Biochemist: The target is an anti-sigma factor antagonist from Planobispora: MNLRFNVRARTDRVVVDVAGEIDTETALDLQDFLLTVVEQRGPRLVVKLSQVTFMDFTGIAALLHVRTATRFRGGDLAIIAPSRPIQLLLRAACVDQVFTLLSSDRGAIPAG

The starting nanobody, numbered sequentially along its chain, is: EVQLVESGGGLVQAGGSLRLSCVASGITVSSIYGAWYRQPPGNERDWVATILNENTLYADSVKGRFTVSRDNAKNTLYLQMNSLEPEDTATYYCWDRLRNIWGQGTLVTVSS

A model of the two together, with the target as the first chain:
């Protein structure tokens, strides 16, 4: 099942909404699409995982690779709204403090 | 052996349309993370558009005028270029990002 992406520009960052399952068959699609966004829209990237229904370690590897690219270009990669199972996966992989995690562990997104 | 061959370039009047083709061999086009780049005379290659499955992304300069698509039956990526302007004059290349394979390019010249 293919991943779906929605790219939203903000003043100082780009938000990419991801939907579907991130596994060995789709992790490279994730990596390469996000790298294209970093290259063409800028290195301050927010990846919203609220519609990601599954992720394994290949997804973590893809996100880490993209994060390296963002930081090389002077930006960063933040993860927003990972589901509870994905939060646990990040902790099990010892990368929960490597990524900036927004709103999923700290409640609702602040009013604006 | 994996190869990409572009065709469909030529001379066109401003305001006209062209459709470029990129025929893949040695791989199925459905597996291609494809992009179109262009190189204006005397300049570096510029990104034009990307297609990954159902996901597309366009450079701001071509958004609304160019459409990238895929025809699996013909094993071909397309770039439909409408409302062409003299600034679109360039050699156009297709690229498989995953395999880092470029086509040989096809020249588009837009006359005023």
């Amino acid at each position: 099942m293919n991943l779906r992406f929605n790219v939203r520009a903000r003043t100082d960052r780009v938000v990419v909404d991801v939907a579907g399952e991130i596994d060995t068959e789709t992790a490279l699609d994730l990596q390469d699409f996000l790298l294209t966004v970093v290259e063409q829209r800028g290195p301050r990237l927010v990846v919203k995982l609220s519609q990601v229904t599954f992720m394994d370690f290949t997804g973590i590897a893809a996100l880490l690779h993209v994060r390296t690219a963002t930081r090389f270009r002077g930006g960063d990669l933040a993860i927003i709204a990972p589901s509870r199972p994905i939060q646990l996966l990040l902790r099990a992989a010892c990368v929960d403090q490597v990524f900036t995690l927004l709103s999923s562990d700290r409640g609702a997104i602040p009013a604006g | 052996e994996v190869q990409l061959v572009e065709s469909g370039g030529g001379l066109v009047q401003a305001g006209g349309s062209l459709r470029l083709s990129c025929v893949a061999s040695g791989i199925t086009v459905s597996s291609i993370y494809g992009a179109w780049y262009r190189q204006p005379p005397g300049n570096e290659r510029d990104w034009v558009a990307t297609i990954l499955n159902e996901n597309t992304l366009y450079a701001d300069s071509v958004k609304g005028r160019f459409t990238v698509s895929r025809d699996n039956a013909k094993n071909t990526l397309y770039l439909q270029m409408n409302s062409l302007e003299p600034e679109d004059t360039a050699t156009y290349y297709c690229w498989d990002r995953l395999r880092n394979i470029w086509g040989q390019g096809t020249l588009v010249t837009v006359s005023s």

Structural biologist: All structures and binding effects here are computed predictions, not measurements.

Biochemist: The binder's Leu57, in CDR2, rests against Val7 on a target strand. Before I order Leu57Val, is it predicted to hurt binding?

Structural biologist: Yes, badly, and no reliable complex emerges. Valine is also hydrophobic but is shorter, so it may fail to reach Val7.

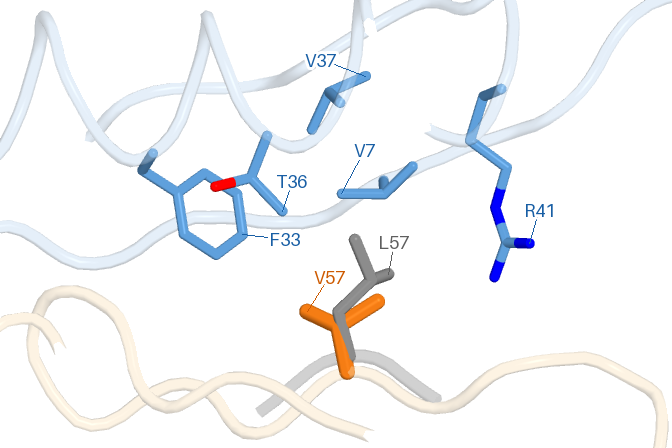
Leu57Val near target Val7 and Phe33, with the old side chain gray, the new one orange and target residues blue. In every panel, a dashed line is a polar contact in that particular model; the text follows the consensus of the predictions, so the two can differ.

Biochemist: Arg97, in the binder's CDR3, forms a salt bridge with target Glu39. I'm curious whether Arg97Asp holds the target more firmly.

Structural biologist: No, far less firmly in the prediction, with no dependable placement. Reversing the charge probably turns attraction to Glu39 into repulsion.

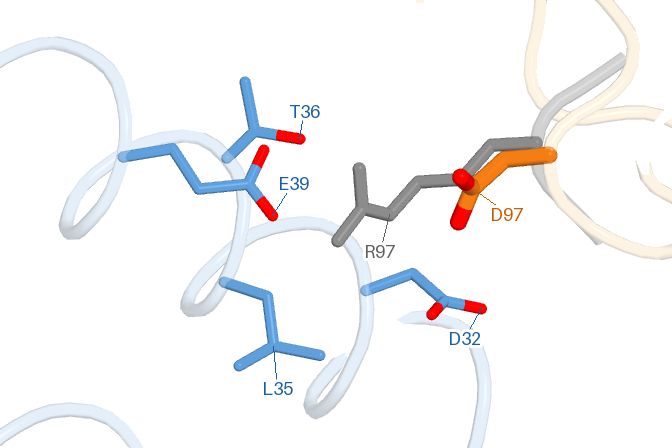
Arg97Asp near target Asp32 and Glu39.

Biochemist: In the binder, Asn55 of CDR2 hydrogen-bonds to the backbone of target Leu3 and Phe5 and packs against Phe5 and Phe33, while Leu98 of CDR3 grazes target Asp32. Does Asn55Phe + Leu98Asn strengthen binding?

Structural biologist: No, predicted binding gets much weaker, and the arrangement is uncertain. Phenylalanine's side chain cannot make those hydrogen bonds, a plausible cause, though either substitution could contribute.

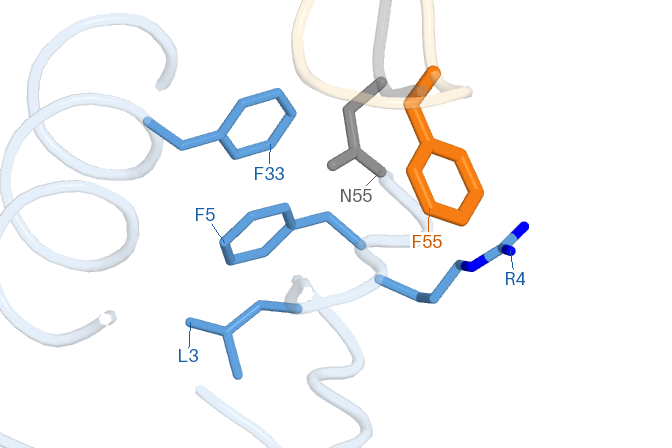
Asn55Phe near target Leu3, Phe5 and Phe33.

Biochemist: State how Arg97His + Leu98Phe alters the interaction, given the old residues' bridge to target Glu39 and faint contact with Asp32.

Structural biologist: The modelled interaction is greatly diminished, with no trustworthy pose. Histidine is shorter and mostly uncharged, so it may lose the bridge, but this pair cannot tell us what phenylalanine does alone.

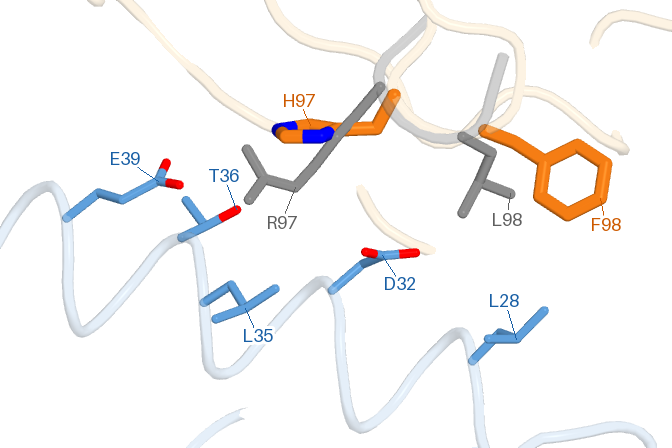
Arg97His + Leu98Phe near target Leu28, Asp32 and Glu39.

Biochemist: The binder's Thr50, in CDR2, sits against Thr36 on a target helix. Is Thr50Gln worse than the parent sequence?

Structural biologist: Yes, it is predicted to be far worse, and it finds no convincing fit. The longer glutamine may be hard to accommodate so near the helix.

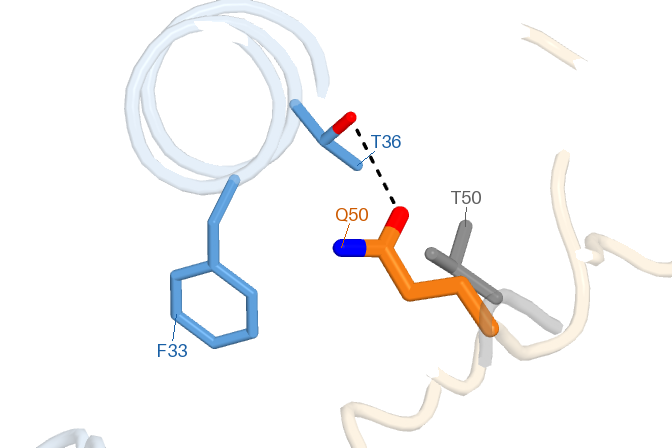
Thr50Gln near target Phe33 and Thr36.

Biochemist: The binder's Tyr33, in CDR1, packs against target Asp32 and Phe33 and hydrogen-bonds to Thr36 and the Asp32 backbone. Leu57 meets target Val7. Should I expect Tyr33Asn + Leu57Phe to hurt?

Structural biologist: Yes, computed binding suffers severely, leaving the geometry unresolved. Asparagine may offer too little packing surface, or phenylalanine may crowd Val7.

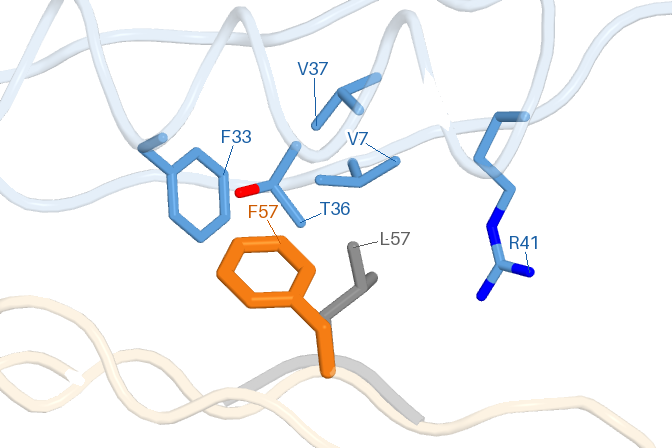
Leu57Phe near target Val7, Phe33 and Val37.

Biochemist: Asn53, in the binder's CDR2, touches target Asn2 and hydrogen-bonds to Asp29, while Leu98 skims Asp32. I wonder whether Asn53Glu + Leu98Ser binds more firmly.

Structural biologist: No, less firmly by the prediction, and without a secure pose. Glutamate beside Asp29 would put like charges together, although serine may share the blame.

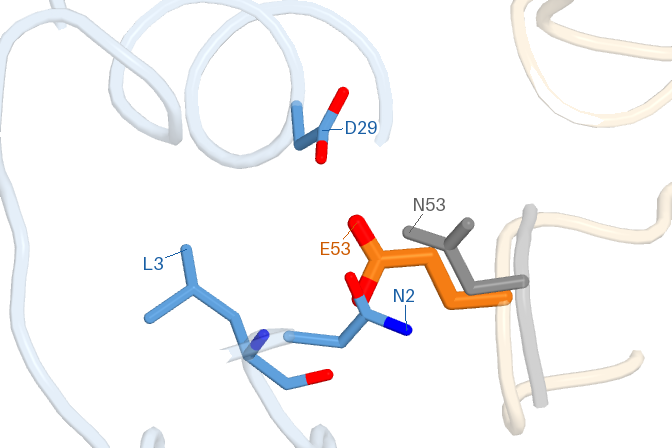
Asn53Glu near target Asn2 and Asp29.

Biochemist: Does Asn53Gly, removing the side chain that meets target Asn2 and Asp29, strengthen binding?

Structural biologist: No, predicted binding weakens, and the docking is uncertain. Glycine presumably gives up the hydrogen bond and may loosen the loop.

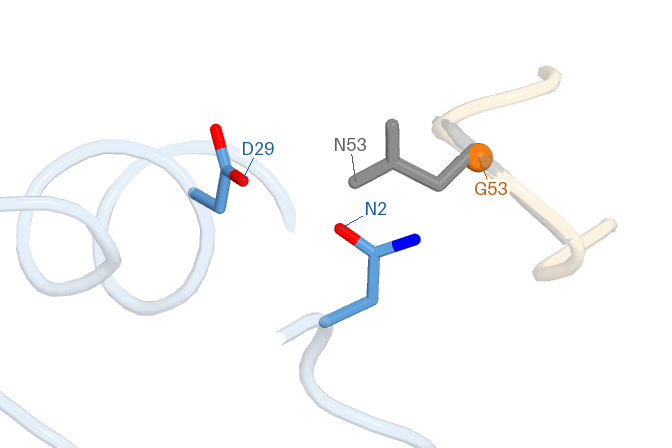
Asn53Gly near target Asn2 and Asp29.

Biochemist: How does Asn53Leu, replacing that same partner of target Asp29, alter the interaction?

Structural biologist: It is sharply diminished in the model, with no credible complex. Leucine probably crowds a charged group while offering it no hydrogen bond.

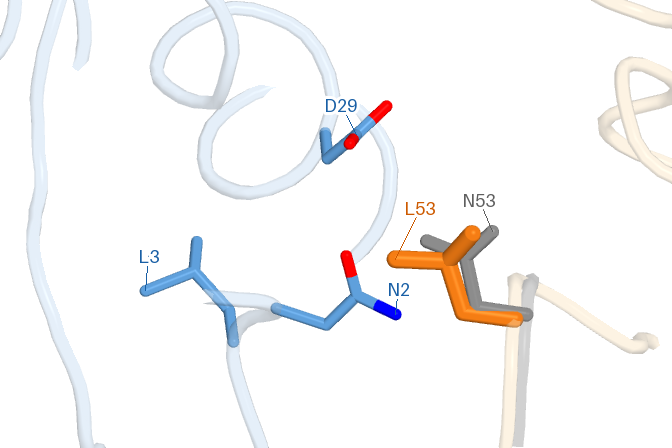
Asn53Leu near target Asn2, Leu3 and Asp29.

Biochemist: Is Tyr33Met + Asn53Arg worse than the parent sequence? It replaces the tyrosine contacting target Asp32, Phe33 and Thr36, and the asparagine contacting Asn2 and Asp29.

Structural biologist: No, it is predicted to be better, and it replaces the starting design as the parent sequence. Met33 packs against Asp32 without tyrosine's hydrogen bonds. Arg53 still touches Asn2 and forms a salt bridge with Asp29. That charge pairing may explain the gain, but the two substitutions are not separated.

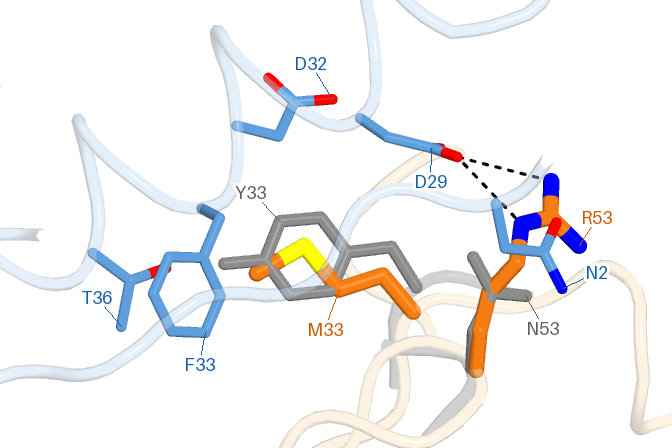
Tyr33Met + Asn53Arg near target Asn2, Asp29, Asp32 and Phe33.

Biochemist: The binder's Arg53 now touches target Asn2 and bridges to Asp29. Before Arg53Lys goes on the order sheet, is it expected to hurt?

Structural biologist: No, it helps predicted binding greatly, and we carry it forward. Lysine keeps both contacts and also packs against Asp29. Its slimmer tip may seat the charge better, though such a small contact change hardly explains so large a gain.

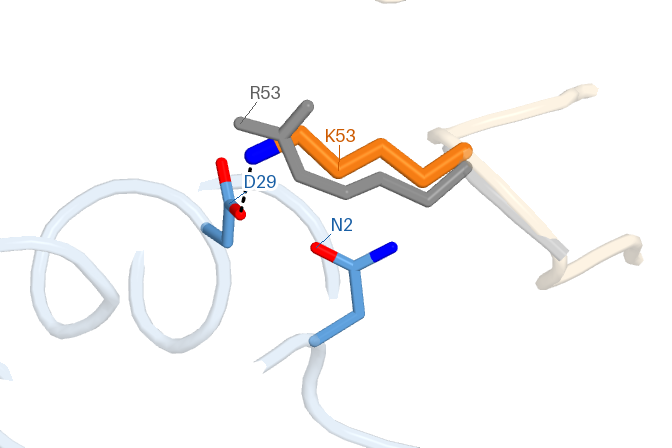
Arg53Lys near target Asn2 and Asp29.

Biochemist: The binder's Leu98 still only brushes target Asp32. Does Leu98Phe alone leave the target more firmly bound?

Structural biologist: Yes, far more firmly in the prediction, so it joins the parent sequence. The ring packs against target Leu28 and Asp32, and the binder's Arg97 gains packing and a salt bridge with Asp32. Thr50 loses its packing on target Thr36, as does Asn55 on Phe33. Reaching Leu28 plausibly outweighs those losses. The earlier drop with Arg97His + Leu98Phe now points toward histidine, although the background differs.

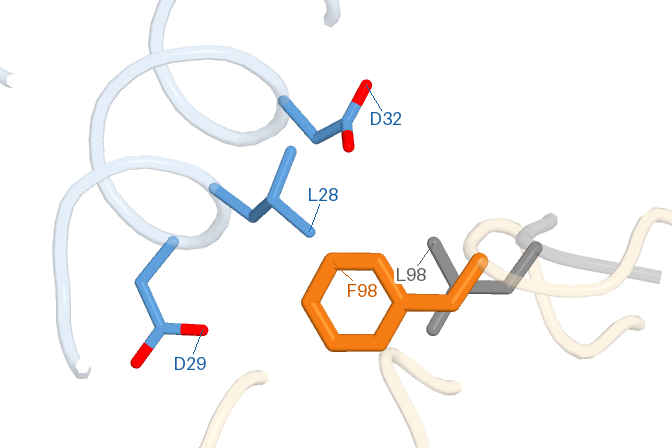
Leu98Phe near target Leu28, Asp29 and Asp32.

Biochemist: The binder's Thr50 now scarcely meets target Thr36, and Phe98 lies against Leu28 and Asp32. Does Thr50Gln + Phe98Trp strengthen binding?

Structural biologist: No, modelled binding gets much weaker. Yet Gln50 packs against and hydrogen-bonds to Thr36, Trp98 packs against Leu28 and hydrogen-bonds to Asp32, and Asn55 regains target Phe33. Arg97 does lose Asp32, but the contacts don't clearly explain the drop. Glutamine is a suspect, having lowered predicted binding alone earlier.

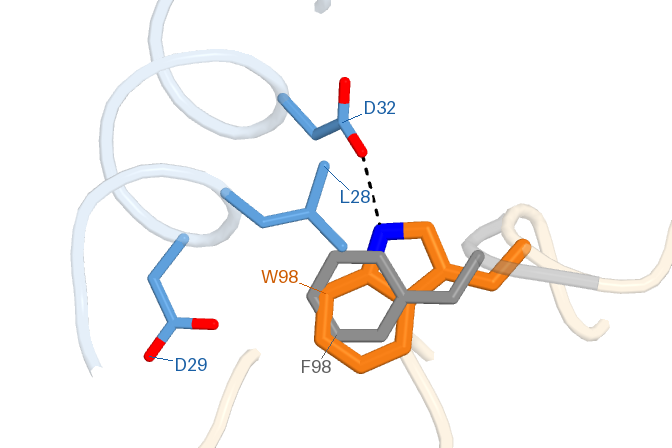
Phe98Trp near target Leu28, Asp29 and Asp32.

Biochemist: In the parent sequence, Asn55 hydrogen-bonds to the backbone of target Leu3 and Phe5 and packs against Arg4 and Phe5. State what Asn55Leu does to the interaction.

Structural biologist: It diminishes the predicted interaction drastically, leaving no reliable pose. Leucine is similar in size but has no amide, which suggests that the hydrogen bonds matter more than filling the space.

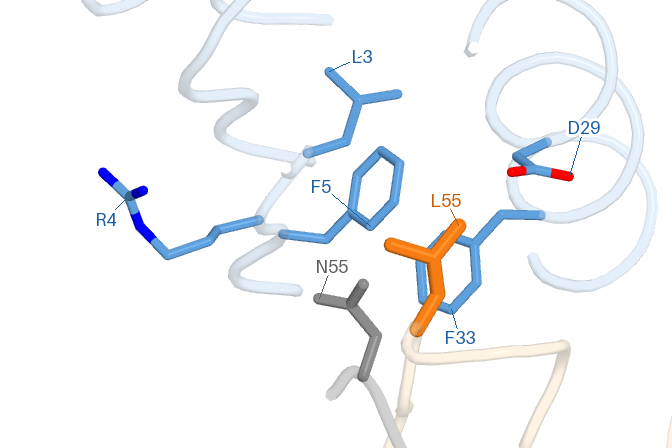
Asn55Leu near target Leu3, Arg4 and Phe5.

Biochemist: Is Asn55Tyr + Arg97Lys worse than the parent sequence? It changes that backbone-binding asparagine and the arginine bridging target Asp32 and Glu39.

Structural biologist: Yes, this mutant is computed to be far worse, with its placement in doubt. Tyrosine probably cannot reproduce the amide's bonds, and lysine may not span both acids. Either could be responsible.

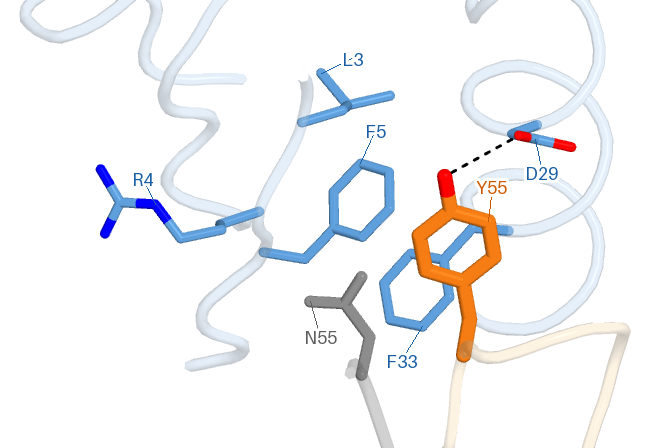
Asn55Tyr near target Leu3, Arg4 and Phe5.

Biochemist: The binder's Phe98 packs against target Leu28 and Asp32. Before I order Phe98Arg, is it predicted to hurt?

Structural biologist: No, it is essentially neutral in the model, and the parent sequence keeps phenylalanine. Arg98 packs against Leu28, hydrogen-bonds to its backbone and forms salt bridges with Asp29 and Asp32. The binder's Thr50 and Asn55 recover their packing on target Thr36 and Phe33, while Arg97 loses Asp32. The gains and losses seem to cancel.

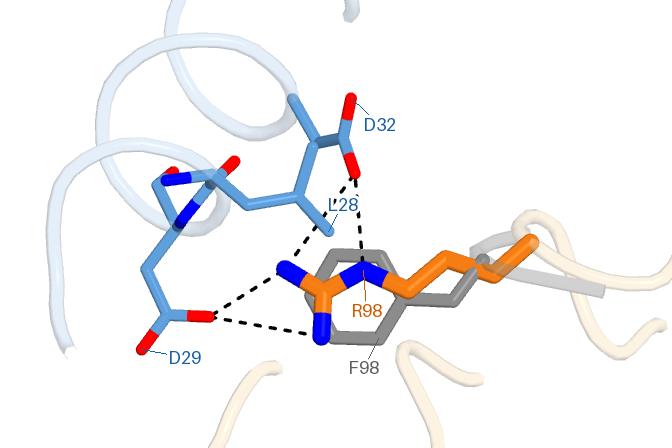
Phe98Arg near target Leu28, Asp29 and Asp32.

Biochemist: Which design comes out best overall?

Structural biologist: The one with Tyr33Met + Asn53Lys + Leu98Phe, predicted to bind far better than the start, with a confidently modelled interface: EVQLVESGGGLVQAGGSLRLSCVASGITVSSIMGAWYRQPPGNERDWVATILKENTLYADSVKGRFTVSRDNAKNTLYLQMNSLEPEDTATYYCWDRFRNIWGQGTLVTVSS

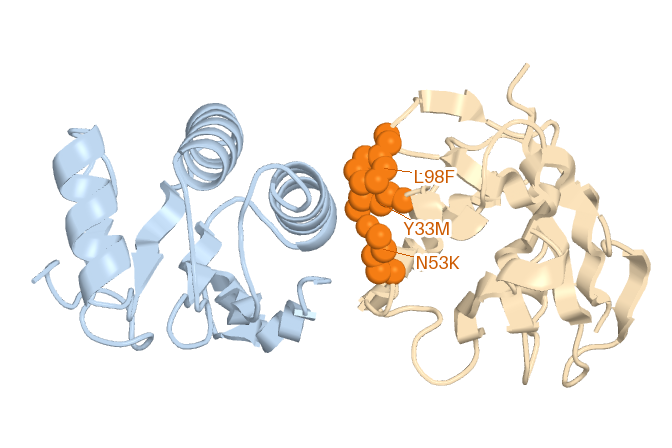
The final complex, with the target pale blue, the binder pale orange and side chains that differ from the start as orange spheres.

Biochemist: What does this target want from a binder?

Structural biologist: The predictions favor positive charges facing its acidic helical surface: binder Lys53 at target Asp29, and Arg97 at Asp32 and Glu39. At binder position 98 they favor a side chain that reaches target Leu28, with phenylalanine and arginine comparable. Along the target's strand, they favor the binder's Asn55 for backbone hydrogen bonds and Leu57 for packing against Val7.

The binder's Met33 and Leu52 cover target Phe33. Its Trp47 packs against target Gln40 and Arg41, and that arginine also pairs with binder Asp60 and the Tyr58 backbone. Of these supporting positions only 33 is varied, and never alone.

The predictions disfavor aspartate at binder position 97, leucine at 55, valine at 57, glutamine at 50, and glycine or leucine at 53. Glutamate at 53 and aromatic rings at 55 also look unpromising, though they appear only in double mutants.